# Interface mutations in a minibinder against a universal stress protein

The site on this universal stress protein from a Dehalococcoidia bacterium poses a mixed chemical problem: a binder must cover hydrophobic helical surfaces while accommodating polar loops and charges of both signs. All structures and effects on binding described here are computational calls from a prediction model, not measurements.

Target sequence: MYRSILVPLDSTPEAERALPHVRTLQAAVGGQVTLLLVAESAETTLAAVAEMFGASGSVRAAIERENTLEAVGQAYLRNVRDDVGKPGWRLLVAEGNPAEAIAEEAVRGGHDLVVMASHARRGLGRLLFGSVADEVIRRGRVPTLVVPDEDDEEE

Starting binder: MKKKKKKKEKKRKKNVIQLLYALVYELEEEAGKKNKKTIKLLYKIVKELQKRDLEIVKIASKKILKIVAKLSGKGKEVVTEEELEEFLEKIKKQ

The predicted pose of the binder on its target:
């Protein structure tokens, strides 16, 4: 019974493909939903942004604030919840390796289902998933529903 | 290799998108209940950029950085809601 559903996201539309499935499951069984963002560190973000735009004073100041991780989580996840979720959906931010953070939260938070999207591709006649979903499945005894993007034909 | 370059570009885009969300959040916290519709439009713009390739994100992000700086700083000109709506529509057409 899926009473506590963990939904890993990463601020990409690919990961957000899990959300319609989460809504359907929640409507069917009435479980709680937790959105998890595994965010990049401020250092990693600064390096990427400085490479692209230069390290202007305003950009540097925003990144160097201690609450940048929480700000990303609150801003992004709240907007997802407001757009496609429900007010009772919980928001959680973690930093670090995505597969590790997801697996750790699944156990620590007492989640009984993980619903996540994964890039899927065909290779050698098989369906292959990205390393994050594969690792979450291998680590856990938590049921994981993986939403592939291979059937999403964009034109 | 081409796949490694594409993976790097996706990561860079993700980092920029997360920064943009953080900047709009900081602006929202400073504004309190002021500029509510402007803040909402900025979030919609960032949401749309998530769907676009890195080159569009780079160009649009420069404009967003200027807008945030003007709204939070001592700039004399305020971006109108109409200008933000026009900006969003241009991004959607990319």
């Amino acid at each position: 019974m899926y009473r506590s559903i963990l939904v890993p996201l990463d601020s990409t539309p690919e990961a957000e493909r899990a959300l319609p499935h989460v809504r359907t499951l929640q409507a069917a069984v009435g479980g709680q939903v937790t959105l998890l963002l595994v965010a990049e560190s401020a250092e990693t973000t600064l390096a990427a942004v400085a490479e692209m735009f230069g390290a202007s004073g305003s950009v540097r100041a925003a990144i160097e604030r201690e609450n940048t991780l929480e700000a990303v989580g609150q801003a992004y996840l709240r907007n997802v919840r407001d757009d496609v979720g429900k007010p009772g959906w919980r928001l959680l931010v973690a930093e670090g390796n995505p597969a590790e953070a997801i697996a750790e939260e699944a156990v620590r938070g007492g989640h009984d289902l993980v619903v996540m999207a994964s890039h899927a591709r065909r290779g050698l006649g098989r369906l292959l998933f990205g390393s994050v979903a594969d690792e979450v499945i291998r680590r856990g005894r938590v049921p994981t529903l993986v939403v592939p993007d291979e059937d999403d034909e964009e034109e | 290799m081409k796949k490694k370059k594409k993976k790097k570009e996706k990561k860079r885009k993700k980092n920029v998108i997360q920064l943009l969300y953080a900047l709009v959040y900081e602006l929202e916290e400073e504004a309190g209940k002021k500029n509510k519709k402007t803040i909402k439009l900025l979030y919609k713009i960032v949401k749309e950029l998530q769907k676009r390739d890195l080159e569009i994100v780079k160009i649009a992000s420069k404009k967003i950085l200027k807008i945030v700086a003007k709204l939070s700083g001592k700039g004399k000109e305020v971006v109108t809601e109409e200008e933000l709506e026009e900006f969003l529509e241009k991004i959607k057409k990319q």

The 94-residue binder meets the target through three helices, with helix 1 supplying most of the interface. Each variant is made from the parent, the best design so far, and its mutations carry forward only if it improves on that parent.

1. Per the model, I17L with Q50M probably impairs recognition severely. In the parent, Ile17 only grazes target Ser11, whereas Gln50 on helix 2 hydrogen-bonds to the Ser11 backbone and target Glu16. Methionine cannot reproduce these bonds, which may explain why the variant has no reliable predicted placement.

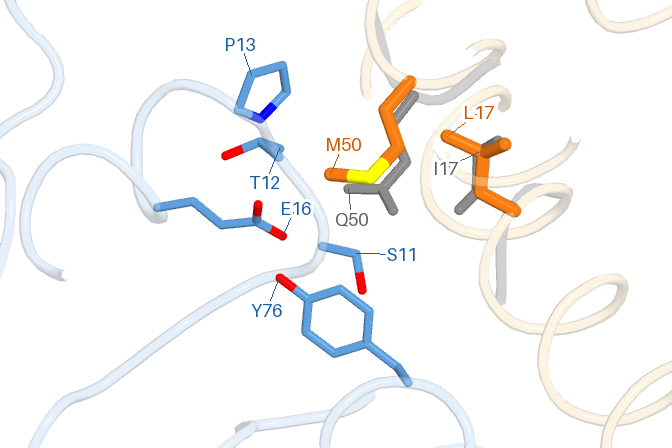
Q50M and I17L near target Ser11, Glu16 and Tyr76, with old side chains gray, new ones orange and target residues blue. Each close-up shows one of several predicted models, with close polar atoms joined by dashes; the text goes by what most predictions agree on, which may be fewer bonds.

2. R12M with Y43W is a large predicted regression from the parent, leaving the binding geometry uncertain. Binder Arg12 on helix 1 forms a salt bridge with target Glu51, while Tyr43 on helix 2 hydrogen-bonds to target Arg78. Methionine removes the charge and tryptophan replaces the phenol with a larger ring; either could be responsible.

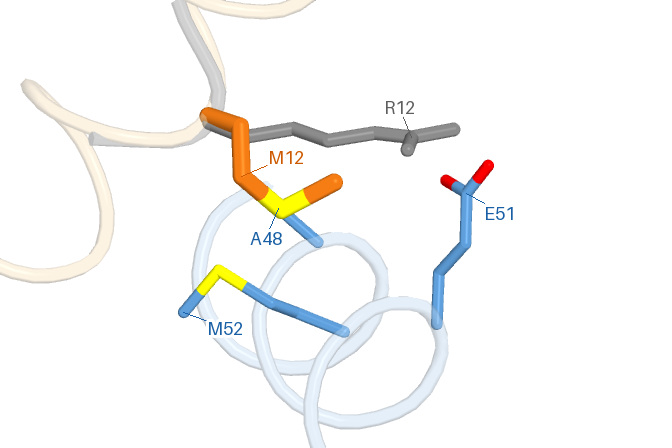
R12M beside target Ala48, Glu51 and Met52.

3. Versus the parent, the K14R and Y43F variant is predicted to bind about equally well, and is not retained. Arg14 on helix 1 contacts target Asp10 and Thr12 but lacks lysine's salt bridge to Asp10. Phe43 gives up the hydrogen bond to target Arg78. New contacts from binder Ala22 and Tyr25 may compensate.

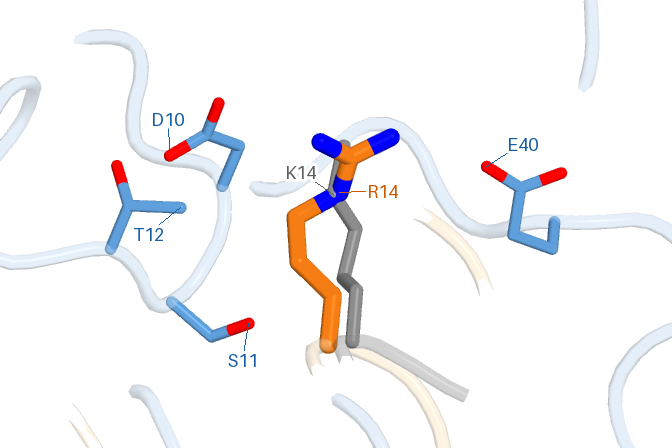
K14R beside target Asp10, Thr12 and Glu40.

4. Predicted affinity after R12N with E30R is reduced. The shorter Asn12 loses the salt bridge to target Glu51 and most contact with Met52. Farther along helix 1, Arg30 brings positive charge near target Arg65. Lost attraction and added repulsion are both plausible causes.

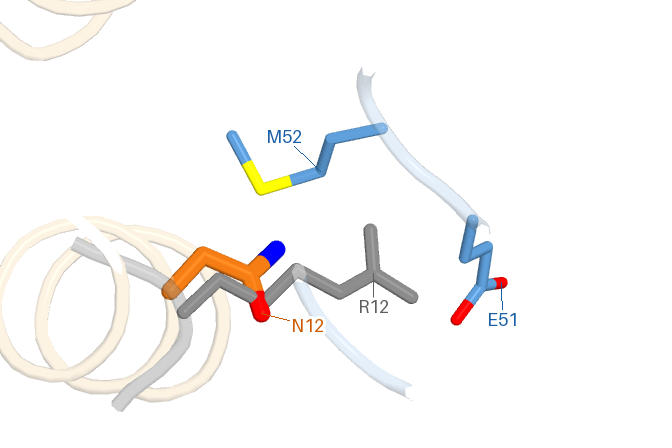
R12N beside target Glu51 and Met52.

5. Introduced into the parent, Q18T with E30Q produces a large computed loss in binding, with no dependable complex. The parent's Gln18 on helix 1 hydrogen-bonds to target Ser11 and the Glu40 backbone, whereas Glu30 scarcely meets target Arg65. Threonine is probably too short to span these loops, although its effect is not isolated.

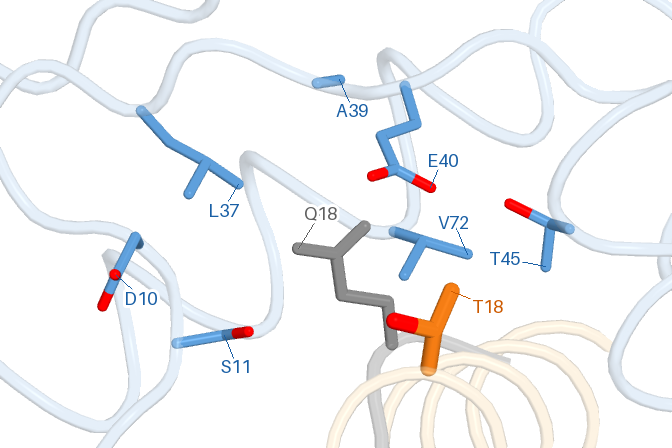
Q18T among target Ser11, Glu40 and Val72.

6. Per the model, K11I with E28A probably weakens recognition greatly. Both mutations strip charge from helix 1, where Lys11 skims target Glu40 and Glu28 pairs with target Arg78. The variant cannot be placed confidently, and removal of the Arg78 salt bridge is a plausible contributor.

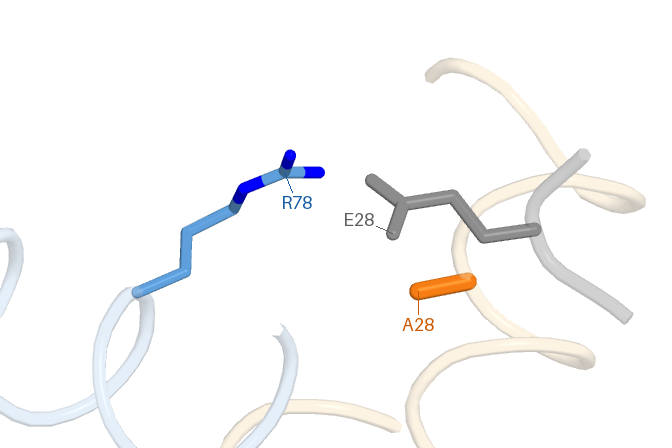
E28A opposite target Arg78.

7. K11A with Y21H is a steep predicted regression, with no trustworthy binding mode. Tyr21 on the parent's helix 1 rests against target Ala75 and Tyr76, which the smaller, more polar histidine may cover poorly. However, binder Lys11 is also replaced in variant 6, so it may matter more than its marginal contact suggests.

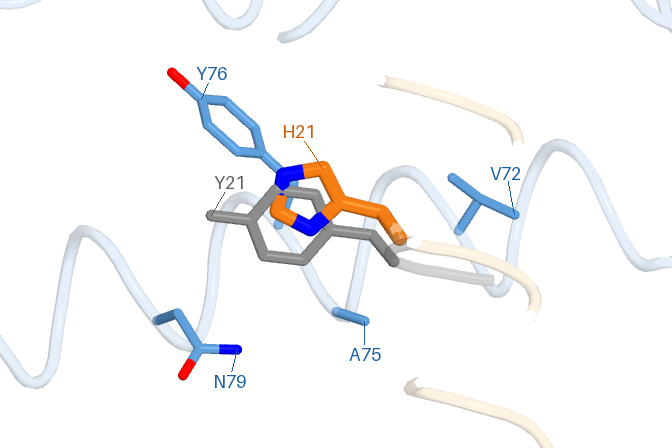
Y21H near target Ala75, Tyr76 and Asn79.

8. Versus the parent, the L23E and S61E variant is predicted to be much the weaker binder, and its orientation is unresolved. In the parent, Leu23 on helix 1 meets target Ala62, and Ser61 on helix 3 meets target Phe53. Burying carboxylates against these nonpolar residues would probably carry a substantial desolvation cost.

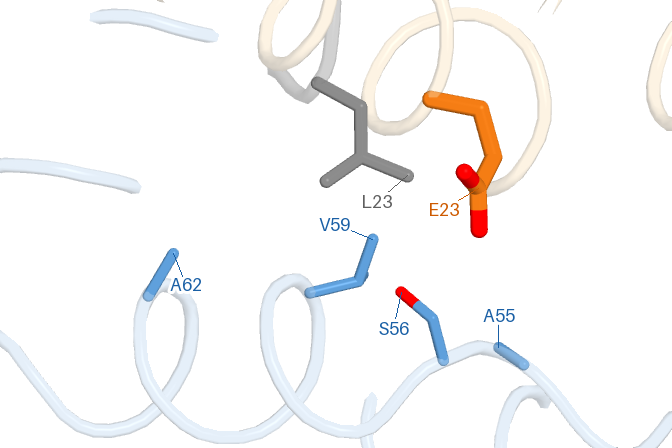
L23E near target Val59 and Ala62.

9. Modelled affinity after Y21V with A22W is sharply reduced. Valine removes the ring lying against target Ala75 and Tyr76, while tryptophan adds bulk where binder Ala22 already brushes target Thr68, Ala71 and Val72. A gap beside a clash is plausible, but no reliable complex is available to confirm it.

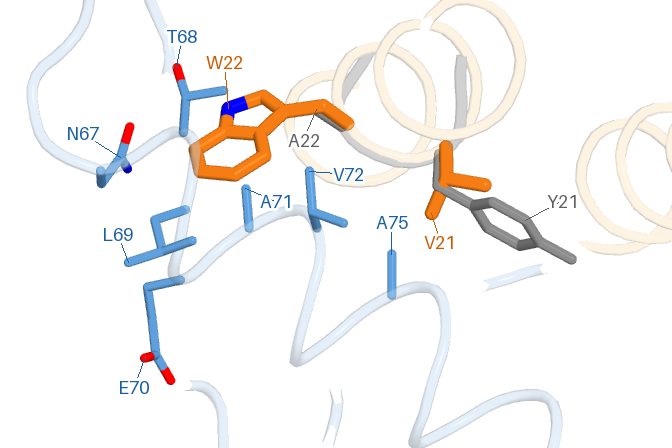
A22W and Y21V, overlaid on the parent's pose, near target Thr68, Ala71, Val72 and Ala75.

10. Introduced into the parent, L23Q with A69N produces a predicted gain in binding. Gln23 preserves leucine's contact with target Ala62 and adds hydrogen bonds to that residue's backbone, Arg65 and Asn67. A neutral amide appears well suited to this junction of helix and loop, since it can donate to a backbone carbonyl as glutamate cannot. Asn69 on helix 3 just reaches target Ala61, where alanine has no consistent contact. Gln23 looks the likelier contributor, though the mutations are not tested separately. Both carry forward in the new parent.

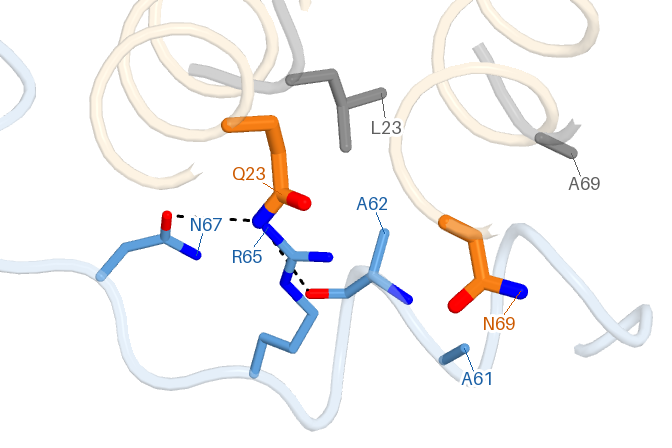
L23Q and A69N beside target Ala61, Ala62, Arg65 and Asn67.

11. Per the model, L19F with K47R probably enhances recognition. On helix 1, the parent's Leu19 contacts target Val49, whereas Phe19 also reaches Thr45, Leu46, Ala62 and Ile63, apparently filling a largely hydrophobic recess. On helix 2, Arg47 keeps lysine's salt bridge to target Asp83, adds another to Glu16 and lies against Val80. Its broad guanidinium group seems suited to linking these carboxylates. Either mutation could drive the gain, and both join the parent.

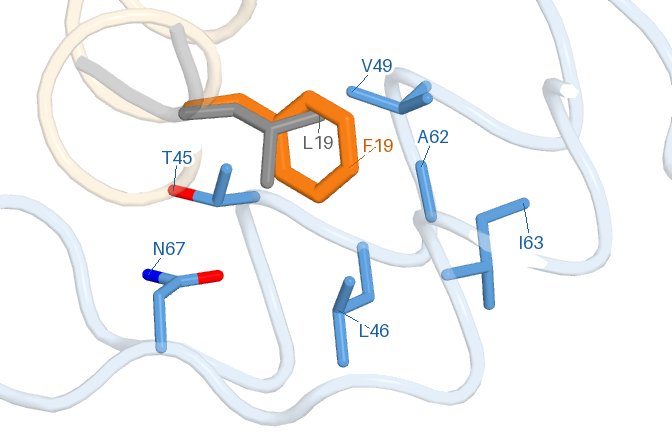
L19F among target Thr45, Leu46, Val49, Ala62 and Ile63.

12. Y21F with Q50H is a large computed regression. Phe21 retains target Tyr76 but loses Ala75 and Asn79. His50 keeps the bond to the target Ser11 backbone and meets Thr12 and Pro13, but no longer bonds to Glu16. Binder Asn15 and Gln18 also lose hydrogen bonds, suggesting a wider disturbance that new bonds elsewhere do not offset.

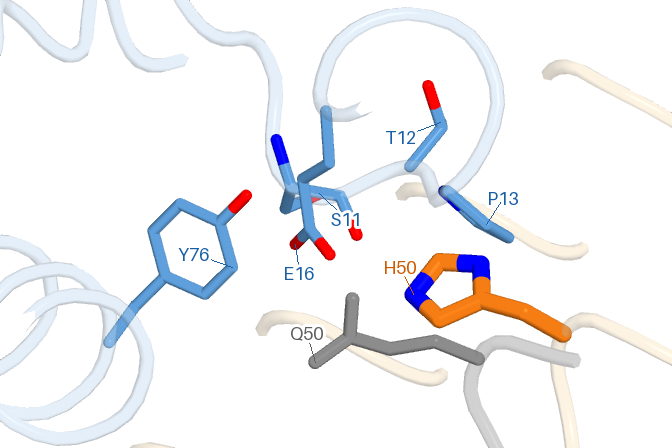
Q50H beside target Ser11, Thr12, Pro13 and Glu16.

13. Versus the parent, the N15D and F19Y variant is expected to be the weaker binder. Asp15 on helix 1 loses asparagine's hydrogen bond to target Thr45 and places negative charge near Glu40. Tyr19 gains target Val59 but loses Thr45, Leu46 and Ala62. Charge repulsion, a poorly accommodated hydroxyl or both may account for the decline.

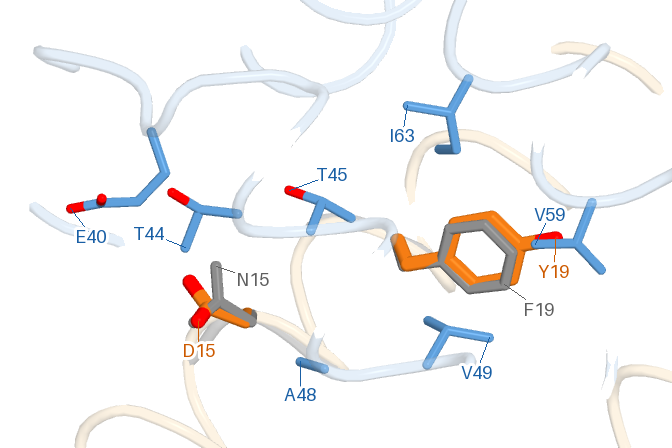
F19Y and N15D near target Glu40, Thr45, Val49 and Ile63.

14. Predicted affinity after Y21I with A22N is greatly reduced, and no convincing complex emerges. The parent's Tyr21 covers target Ala75, Tyr76 and Asn79, while Ala22 fits against target Asn67 and Val72. As in variant 9, losing the ring while enlarging its neighbour may spoil the fit of helix 1.

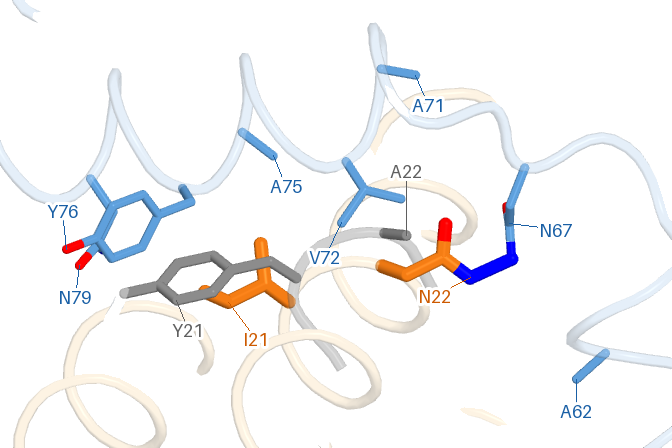
Y21I and A22N near target Asn67, Val72, Ala75 and Tyr76.

15. Introduced into the parent, I17Y with N69Y produces a modelled loss in binding. Tyr17, like isoleucine, hardly engages target Ser11, and Tyr69 adds target Ala61 to asparagine's contact with Ser58. These local contacts do not explain the loss, although binder Gln50 also gives up its hydrogen bond to target Glu16.

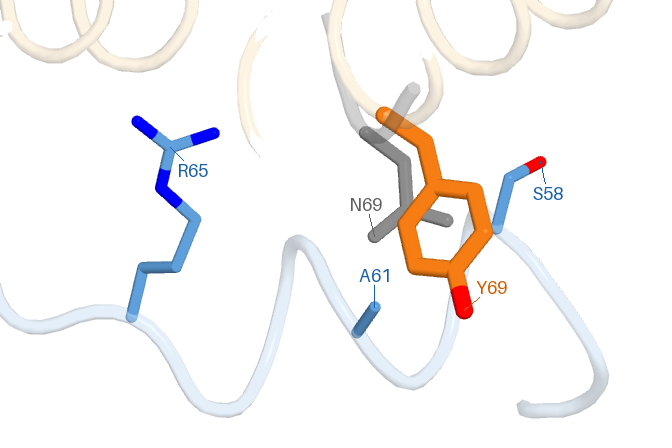
N69Y beside target Ser58, Ala61 and Arg65.

16. Per the model, Q18E with E28R probably impairs recognition severely, leaving the binder's position uncertain. Glu18 replaces the amide that bonds to target Ser11 and the Glu40 backbone with a carboxylate in acidic surroundings. Arg28 reverses the charge that pairs with target Arg78. Repulsion is plausible at both positions.

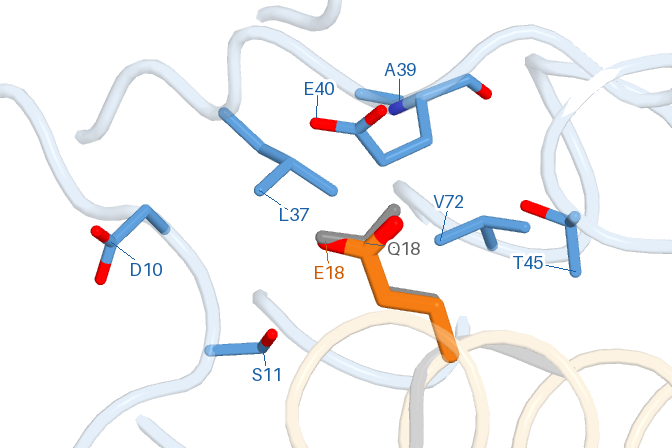
Q18E, overlaid on the parent's pose, near target Asp10, Ser11 and Glu40.

The best design overall is variant 11, which carries L19F, L23Q, K47R and A69N. It is predicted to bind far better than the starting design, and its interface is modelled with confidence.

Final binder: MKKKKKKKEKKRKKNVIQFLYAQVYELEEEAGKKNKKTIKLLYKIVRELQKRDLEIVKIASKKILKIVNKLSGKGKEVVTEEELEEFLEKIKKQ

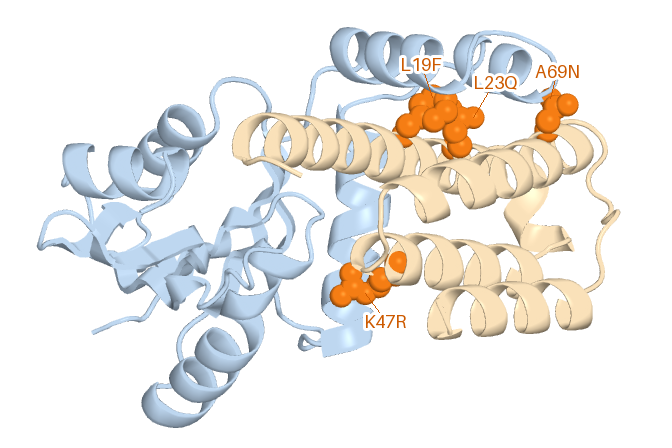
The whole final complex, with the target pale blue, the binder pale orange and side chains that differ from the start as orange spheres.

Because the mutations come in pairs, preferences at single positions remain inferences. For packing, the predictions favor binder Phe19 in the recess around target Val49 and Ile63, and Tyr21 against target Ala75 and Tyr76, with a small Ala22 beside it. Binder Val16 and helix 3 cover target Met52 and Phe53. For hydrogen bonding, they favor neutral amides: binder Asn15 at target Thr45, Gln18 between Ser11 and Glu40, Gln23 at Ala62 and Arg65, and Gln50 between Ser11 and Glu16.

Around these contacts, the predictions favor complementary charge, with binder Lys11 and Lys14 near target Glu40 and Asp10, Arg47 between Glu16 and Asp83, and Glu28 opposite Arg78. They also support keeping binder Arg12 against target Met52. They disfavor acids at binder positions 15, 18, 23 and 61, positive charge facing target Arg65 or Arg78, extra bulk at binder position 22, and each tested replacement of binder Gln18, Tyr21 or Gln50.